Designing an antibody Fv against TATA-box-binding protein B

TATA-box-binding protein B belongs to a family of proteins that recognize promoter DNA and help start transcription. The site considered here lies mostly on its beta strands and the adjoining loops, and mixes hydrophobic, polar and charged side chains.

The target sequence is: MSTLADTIHIENVVASSDLGQELALDQLSTDLPGAEYNPEDFPGVVYRLQEPKSATLIFRSGKVVCTGAKSVDDVHEALGIVFGDIRELGIDVTSNPPIEVQNIVSSASLEQSLNLNAIAIGLGLEQIEYEPEQFPGLVYRLDDPDVVVLLFGSGKLVITGGQNPDEAEQALAHVQDRLTELGLLD

The binder is an antibody Fv, whose heavy and light variable domains start as: VH: QVQLQQSGPRLVRPSQTLSLTCAISGDLNALLLSPWSWIRQSPSRGLEWLGRTLIAPEVYNDYAVSVKSRITVNPDTSRNQFTLQLNSVTPEDTALYYCARLDPVTQAFDIWGQGTLVTVSS VL: QSALTQPASVSGSPGQSITISCTGTSSDVKRYDYVSWYQQHPDKAPKVLLYEVSERPSGVSSRFSGSKSGNTASLTISGLQAEDQADYHCSSAGLSSPVVFGGGTKLTVL

Nothing here is measured in a laboratory: both the structures and the effects of mutations are computed. Binder residues carry H: for the heavy chain or L: for the light chain, and residues without a prefix belong to the target. Numbering runs sequentially along each chain and follows no antibody scheme. Each variant is made from, and compared with, the best design so far, called the baseline.

The first variant is H:L54Y + H:Y60F, both in CDR-H2. H:Leu54 rests against Phe42 in a target loop, while H:Tyr60 touches Phe42, Pro43 and Phe59. The pair is predicted to weaken binding and is dropped. The modelled complex is too uncertain to show new contacts. A larger side chain at H:54 may crowd this aromatic patch, but the two mutations cannot be judged separately.

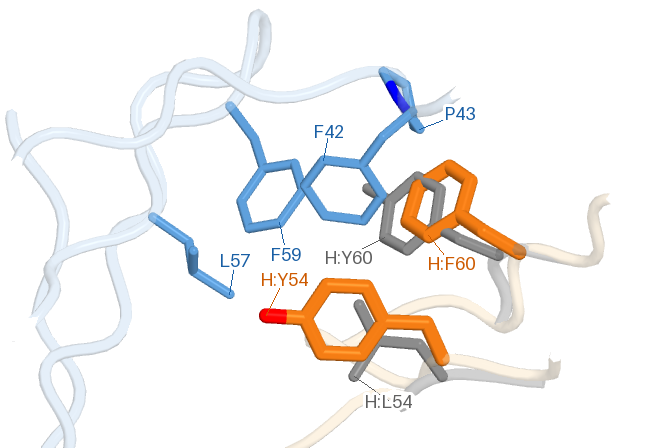
H:L54Y + H:Y60F is shown near Phe42, Pro43 and Phe59, with old side chains in gray, new ones in orange and target residues in blue. Throughout, dashed lines are the polar contacts of just the one model drawn; the text follows the consensus of the predictions, so the two can differ.

H:V105Y changes a CDR-H3 valine that lies against Lys53, Ser54 and Ala55 and hydrogen bonds through its backbone to Arg48. Predicted affinity is much lower, so the valine stays. No reliable binding geometry emerges. One possibility is that tyrosine carries its polar hydroxyl into a place where it is poorly accommodated.

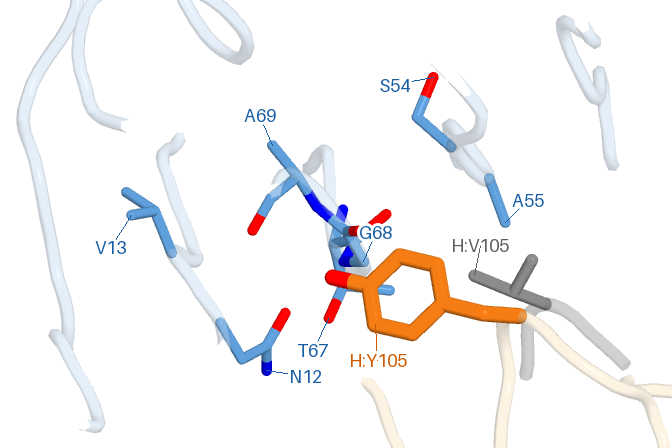
H:V105Y is laid onto the baseline pose, near Ser54, Ala55, Thr67 and Gly68.

H:N29I + L:Y34D alters both chains. H:Asn29 in CDR-H1 touches Asn103, and L:Tyr34 in CDR-L1 both contacts and hydrogen bonds to Glu36 and Arg48. Predicted affinity is about the same, and the starting design remains the baseline. H:Ile29 finds no steady partner, while L:Asp34 forms a salt bridge with Arg48 but sits near the like charge of Glu36. The binder also shifts, gaining contacts through H:Ser25 and H:Leu31 and losing others, including the hydrogen bond from H:Asp27 to Thr160. Gains and losses may cancel.

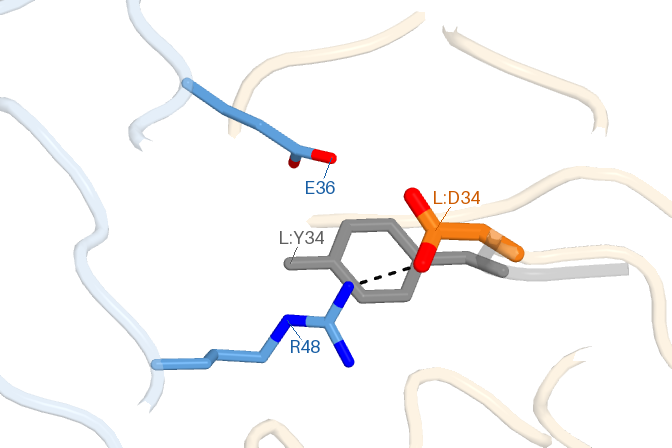
L:Y34D is shown beside Glu36 and Arg48, with the old binder laid onto the new pose.

H:P104L replaces a CDR-H3 proline that sits against Thr67. The mutation is predicted to strengthen binding and enters the baseline. Leucine keeps the contact with Thr67 and also reaches Leu57. The likely reason is that a longer nonpolar side chain covers more of the hydrophobic strand surface, shielding it from water.

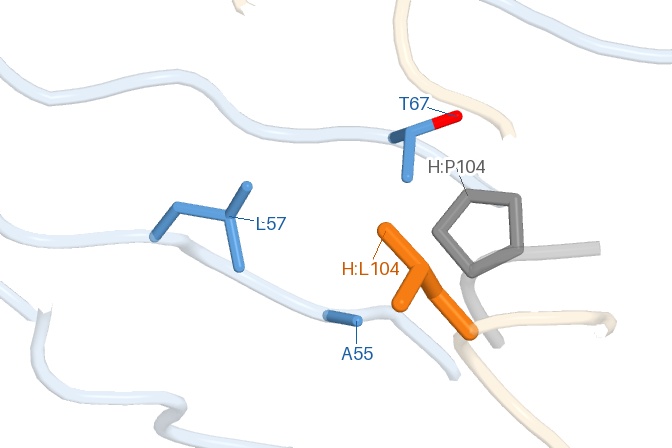
H:P104L is shown with Ala55, Leu57 and Thr67.

H:L104Y + H:V105L enlarges that leucine, which lies on Leu57 and Thr67, along with the neighboring valine, which now touches Lys53 and Ser54. Predicted affinity falls sharply, and neither mutation is kept. The binder cannot be placed with confidence. Two larger residues side by side may overfill the space against the strands, although either could be responsible alone.

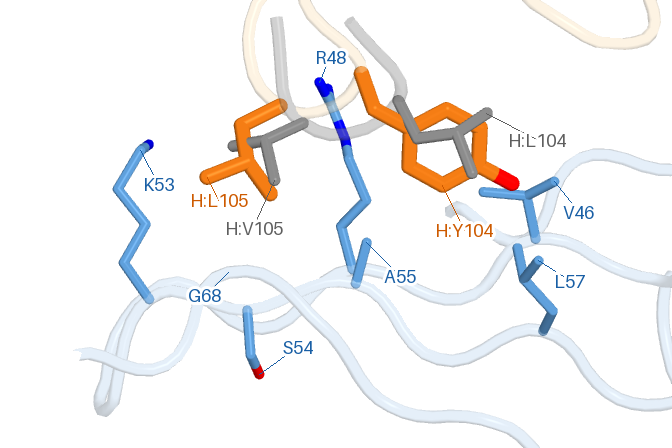
H:L104Y + H:V105L is shown among Arg48, Lys53, Ser54 and Leu57.

H:L28K + H:V105K introduces two lysines. H:Leu28 in CDR-H1 rests on Val148, and H:Val105 lies by Arg48, Lys53 and Ser54. This variant is predicted to weaken binding greatly, so the baseline stands. Without a trustworthy pose, any explanation is tentative: one lysine puts a charge against a hydrophobic residue, and the other brings positive charge toward an already positive patch.

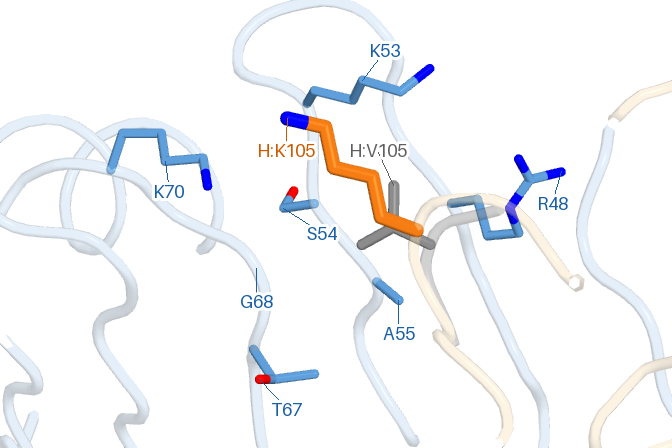
H:V105K is laid onto the baseline pose, near Arg48, Lys53, Ser54 and Lys70.

L:P98R changes a CDR-L3 proline that only grazes Asp41. Predicted affinity is far lower, and the proline is retained. Despite its opposite charge, arginine also makes little contact with Asp41. Elsewhere, L:Ser96 gains a backbone hydrogen bond to Glu36, but L:Glu52 loses its salt bridge with Arg48, H:Leu104 leaves Thr67 and H:Gln3 leaves Pro136. Proline restricts the backbone, so it may hold a loop shape that helps seat the rest of the binder.

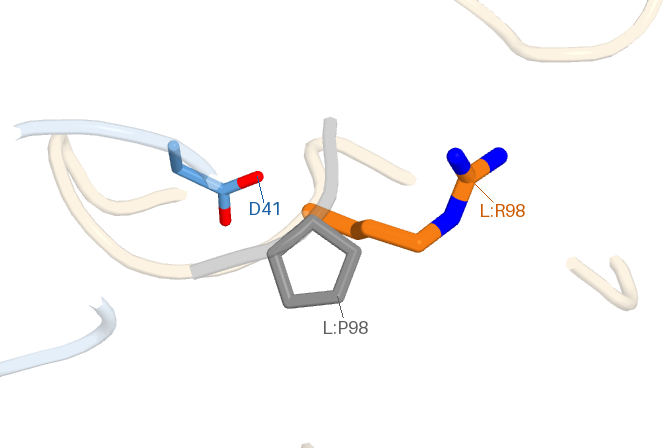
L:P98R is shown beside Asp41.

H:V105F puts a nonpolar ring in place of the valine that touches Lys53 and Ser54. Predicted binding is essentially unchanged, and the baseline keeps valine. Phenylalanine preserves the backbone hydrogen bond to Arg48 and lies against Gln50 and Lys53, perhaps offsetting losses such as the salt bridge from L:Glu52 to Lys53. Since tyrosine differs only by a hydroxyl, size alone seems unlikely to explain its result on the earlier baseline.

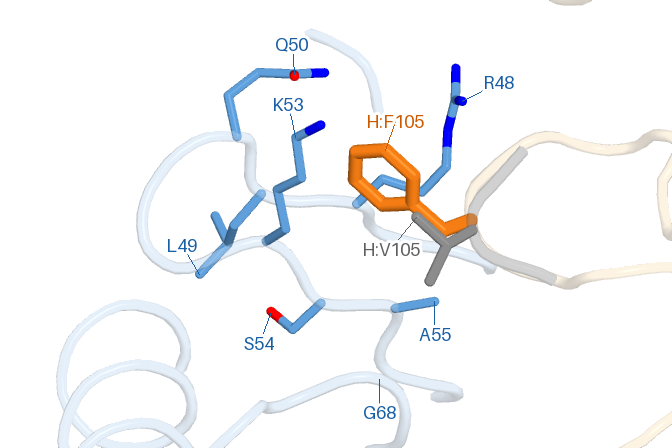
H:V105F is shown with Arg48, Gln50, Lys53 and Ser54.

H:L28T + H:P57F changes the CDR-H1 leucine on Val148 and a CDR-H2 proline that has no consistent contact with the target. Predicted affinity is higher, and both mutations are carried forward. H:Thr28 touches Val148 and Thr160, while H:Phe57 settles against Ser16, Phe59, Lys63, Val64 and Val65. A ring suits this largely nonpolar surface, which can include the hydrocarbon stem of lysine. That added packing is a plausible cause, but neither mutation is tested alone.

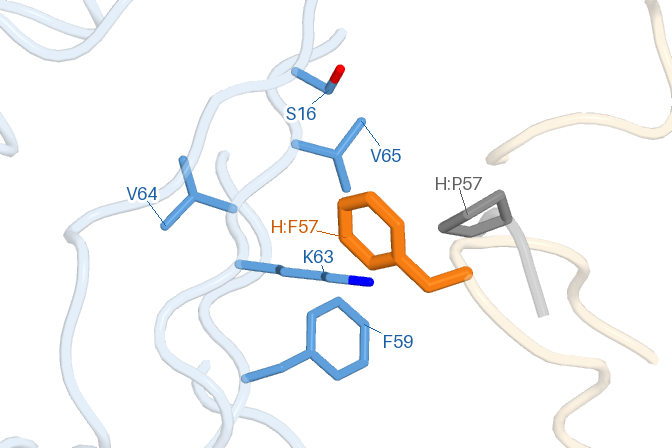
H:P57F is shown with Ser16, Phe59, Lys63, Val64 and Val65.

L:Y34D now appears by itself, replacing the tyrosine that hydrogen bonds to Glu36 and Arg48. It is predicted to strengthen binding and joins the baseline. Aspartate again forms a salt bridge with Arg48, which presumably outweighs repulsion from Glu36. Nearby, L:Ser97 gains a backbone hydrogen bond to Asp41 as L:Ser96 loses one to Asn38. H:N29I may have masked this benefit earlier, though the baseline has also changed since then.

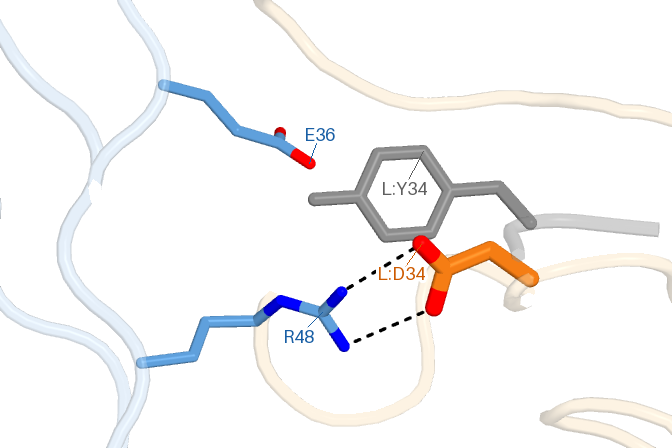
L:Y34D is shown with Glu36 and Arg48.

H:V105Q puts an amide side chain where valine meets Lys53 and Ser54. The result is a large drop in predicted affinity, and the mutation is set aside. Glutamine keeps the backbone bond to Arg48 and even adds hydrogen bonds to the backbones of Lys53 and Gly68, while CDR-H1 contacts around Thr160 rearrange. A polar group must shed water to enter an interface, and these new bonds may not repay that cost.

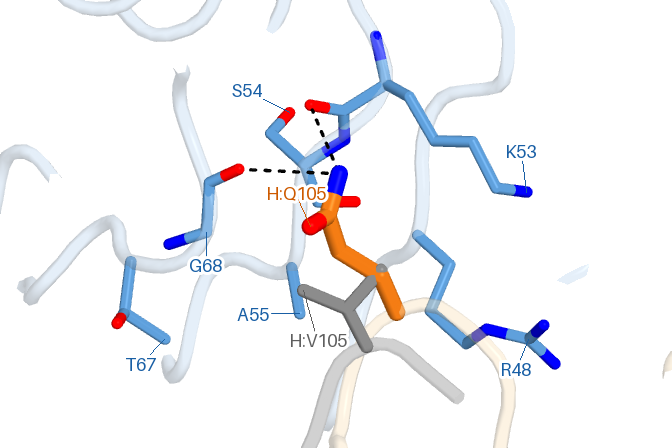
H:V105Q is shown with Arg48, Lys53, Ser54 and Gly68.

H:V105Y + H:Q107Y changes the same valine on Lys53 and Ser54, together with a CDR-H3 glutamine that leans on Arg48. Binding is predicted to be much weaker, leaving the baseline as it is. H:Tyr105 hydrogen bonds to Gln50 and touches Arg48, Lys53 and Ser54, while H:Tyr107 hydrogen bonds to Glu36 and touches Arg48. Framework contacts with Pro136 and Asp41 are lost. The contacts do not readily explain so large a drop, but it agrees with the other variants that put a polar group at H:105.

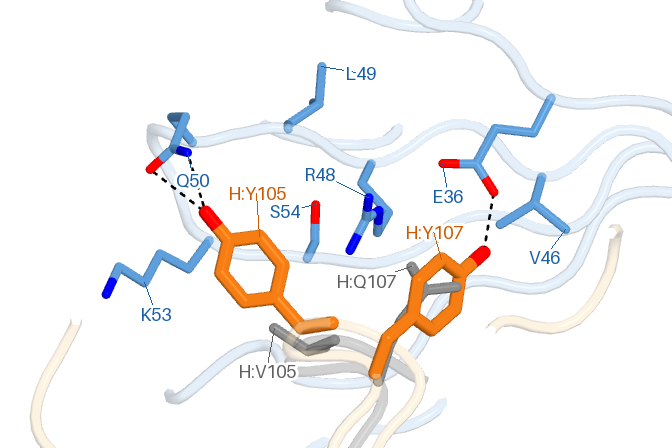
H:V105Y + H:Q107Y is shown with Glu36, Arg48, Gln50 and Lys53.

H:F57Y adds a hydroxyl to the ring lying against Ser16, Phe59, Lys63, Val64 and Val65. Predicted affinity hardly moves, so phenylalanine stays. Tyrosine keeps most of that packing and hydrogen bonds to the backbones of Ser17 and Val64. The ring probably does the main work, with the new bonds roughly paying for burial of the hydroxyl.

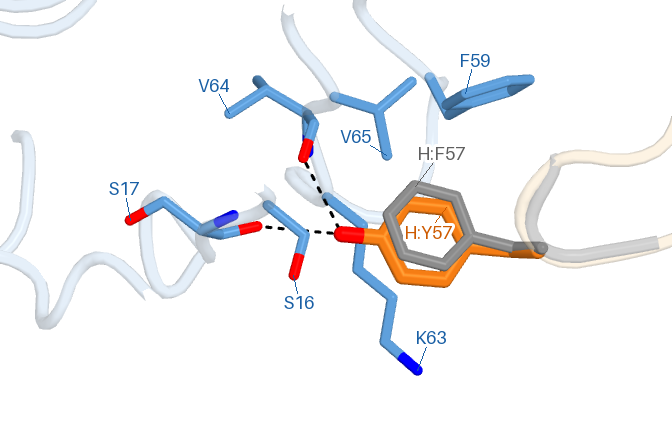
H:F57Y is shown with Ser17, Phe59, Lys63, Val64 and Val65.

H:Y60V shrinks the CDR-H2 residue that touches Phe42, Pro43 and Phe59. No clear change in binding is predicted, and the baseline retains tyrosine. Valine still meets Phe42 and Pro43 but no longer reaches Phe59, and the backbone bond from L:Ser97 to Asp41 disappears. Contact with the target loop may be most of what this position needs to supply.

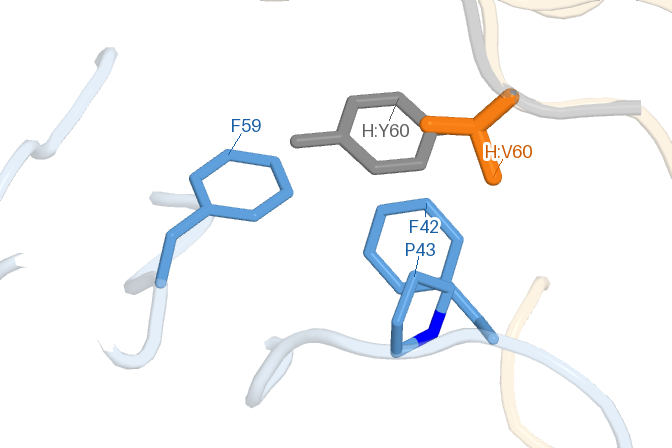
H:Y60V is shown with Phe42, Pro43 and Phe59.

H:L33Y + H:R52Y introduces tyrosines into CDR-H1 and CDR-H2. H:Leu33 lies on Val14, Val65 and Thr67, and H:Arg52 hydrogen bonds to the backbone of Asp41. Predicted affinity is higher, and the pair becomes part of the baseline. H:Tyr33 stays on both valines and trades Thr67 for Gln102, while H:Tyr52 preserves the bond to Asp41. Elsewhere, L:Ser96 gains a hydrogen bond to the backbone of Asn38, and H:Thr28 loses one to Thr160. Tyrosine may suit a hydrophobic patch with a polar edge, but the gain cannot be assigned to either mutation.

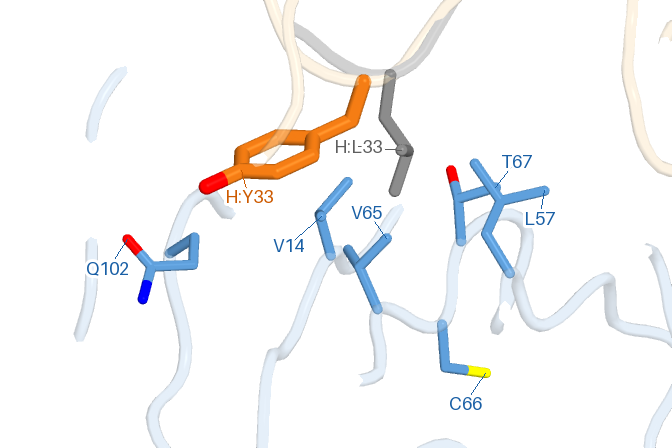
H:L33Y is shown with Val14, Val65, Thr67 and Gln102.

This variant is the best design overall, carrying H:L28T + H:L33Y + H:R52Y + H:P57F + H:P104L + L:Y34D. Its interface is modelled with confidence, and its predicted affinity is far higher than that of the starting design.

Its sequence is: VH: QVQLQQSGPRLVRPSQTLSLTCAISGDTNALLYSPWSWIRQSPSRGLEWLGYTLIAFEVYNDYAVSVKSRITVNPDTSRNQFTLQLNSVTPEDTALYYCARLDLVTQAFDIWGQGTLVTVSS VL: QSALTQPASVSGSPGQSITISCTGTSSDVKRYDDVSWYQQHPDKAPKVLLYEVSERPSGVSSRFSGSKSGNTASLTISGLQAEDQADYHCSSAGLSSPVVFGGGTKLTVL

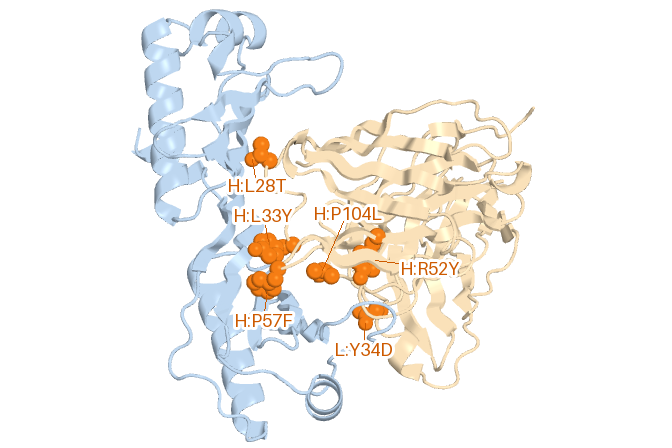
The whole final complex is shown with the target in pale blue, the binder in pale orange and the side chains that differ from the start as orange spheres.

For this target, the predictions favor covering the exposed strands with hydrophobic and aromatic side chains. Leucine at H:104, on Leu57 and Thr67, has the most direct support. A ring at H:57, either phenylalanine or tyrosine, fits beside Phe59 and Val65, and tyrosine at H:33 covers Val14 and Val65. Those rings are favored in combination with threonine at H:28 and tyrosine at H:52, respectively. At H:60, either tyrosine or valine serves against Phe42 and Pro43.

At the charged patch, the predictions favor acidic partners, with aspartate at L:34 facing Arg48 and the unchanged glutamate at L:52 bridging Arg48 and Lys53. They also favor a nonpolar residue at H:105, valine or phenylalanine, with its backbone bonded to Arg48. They argue against polar or charged side chains there, even ones that add hydrogen bonds, and against exchanging L:Pro98 for arginine. The pairs H:L104Y + H:V105L and H:L54Y + H:Y60F are disfavored as well, so an extra ring is expected to help only where the surface can accommodate it.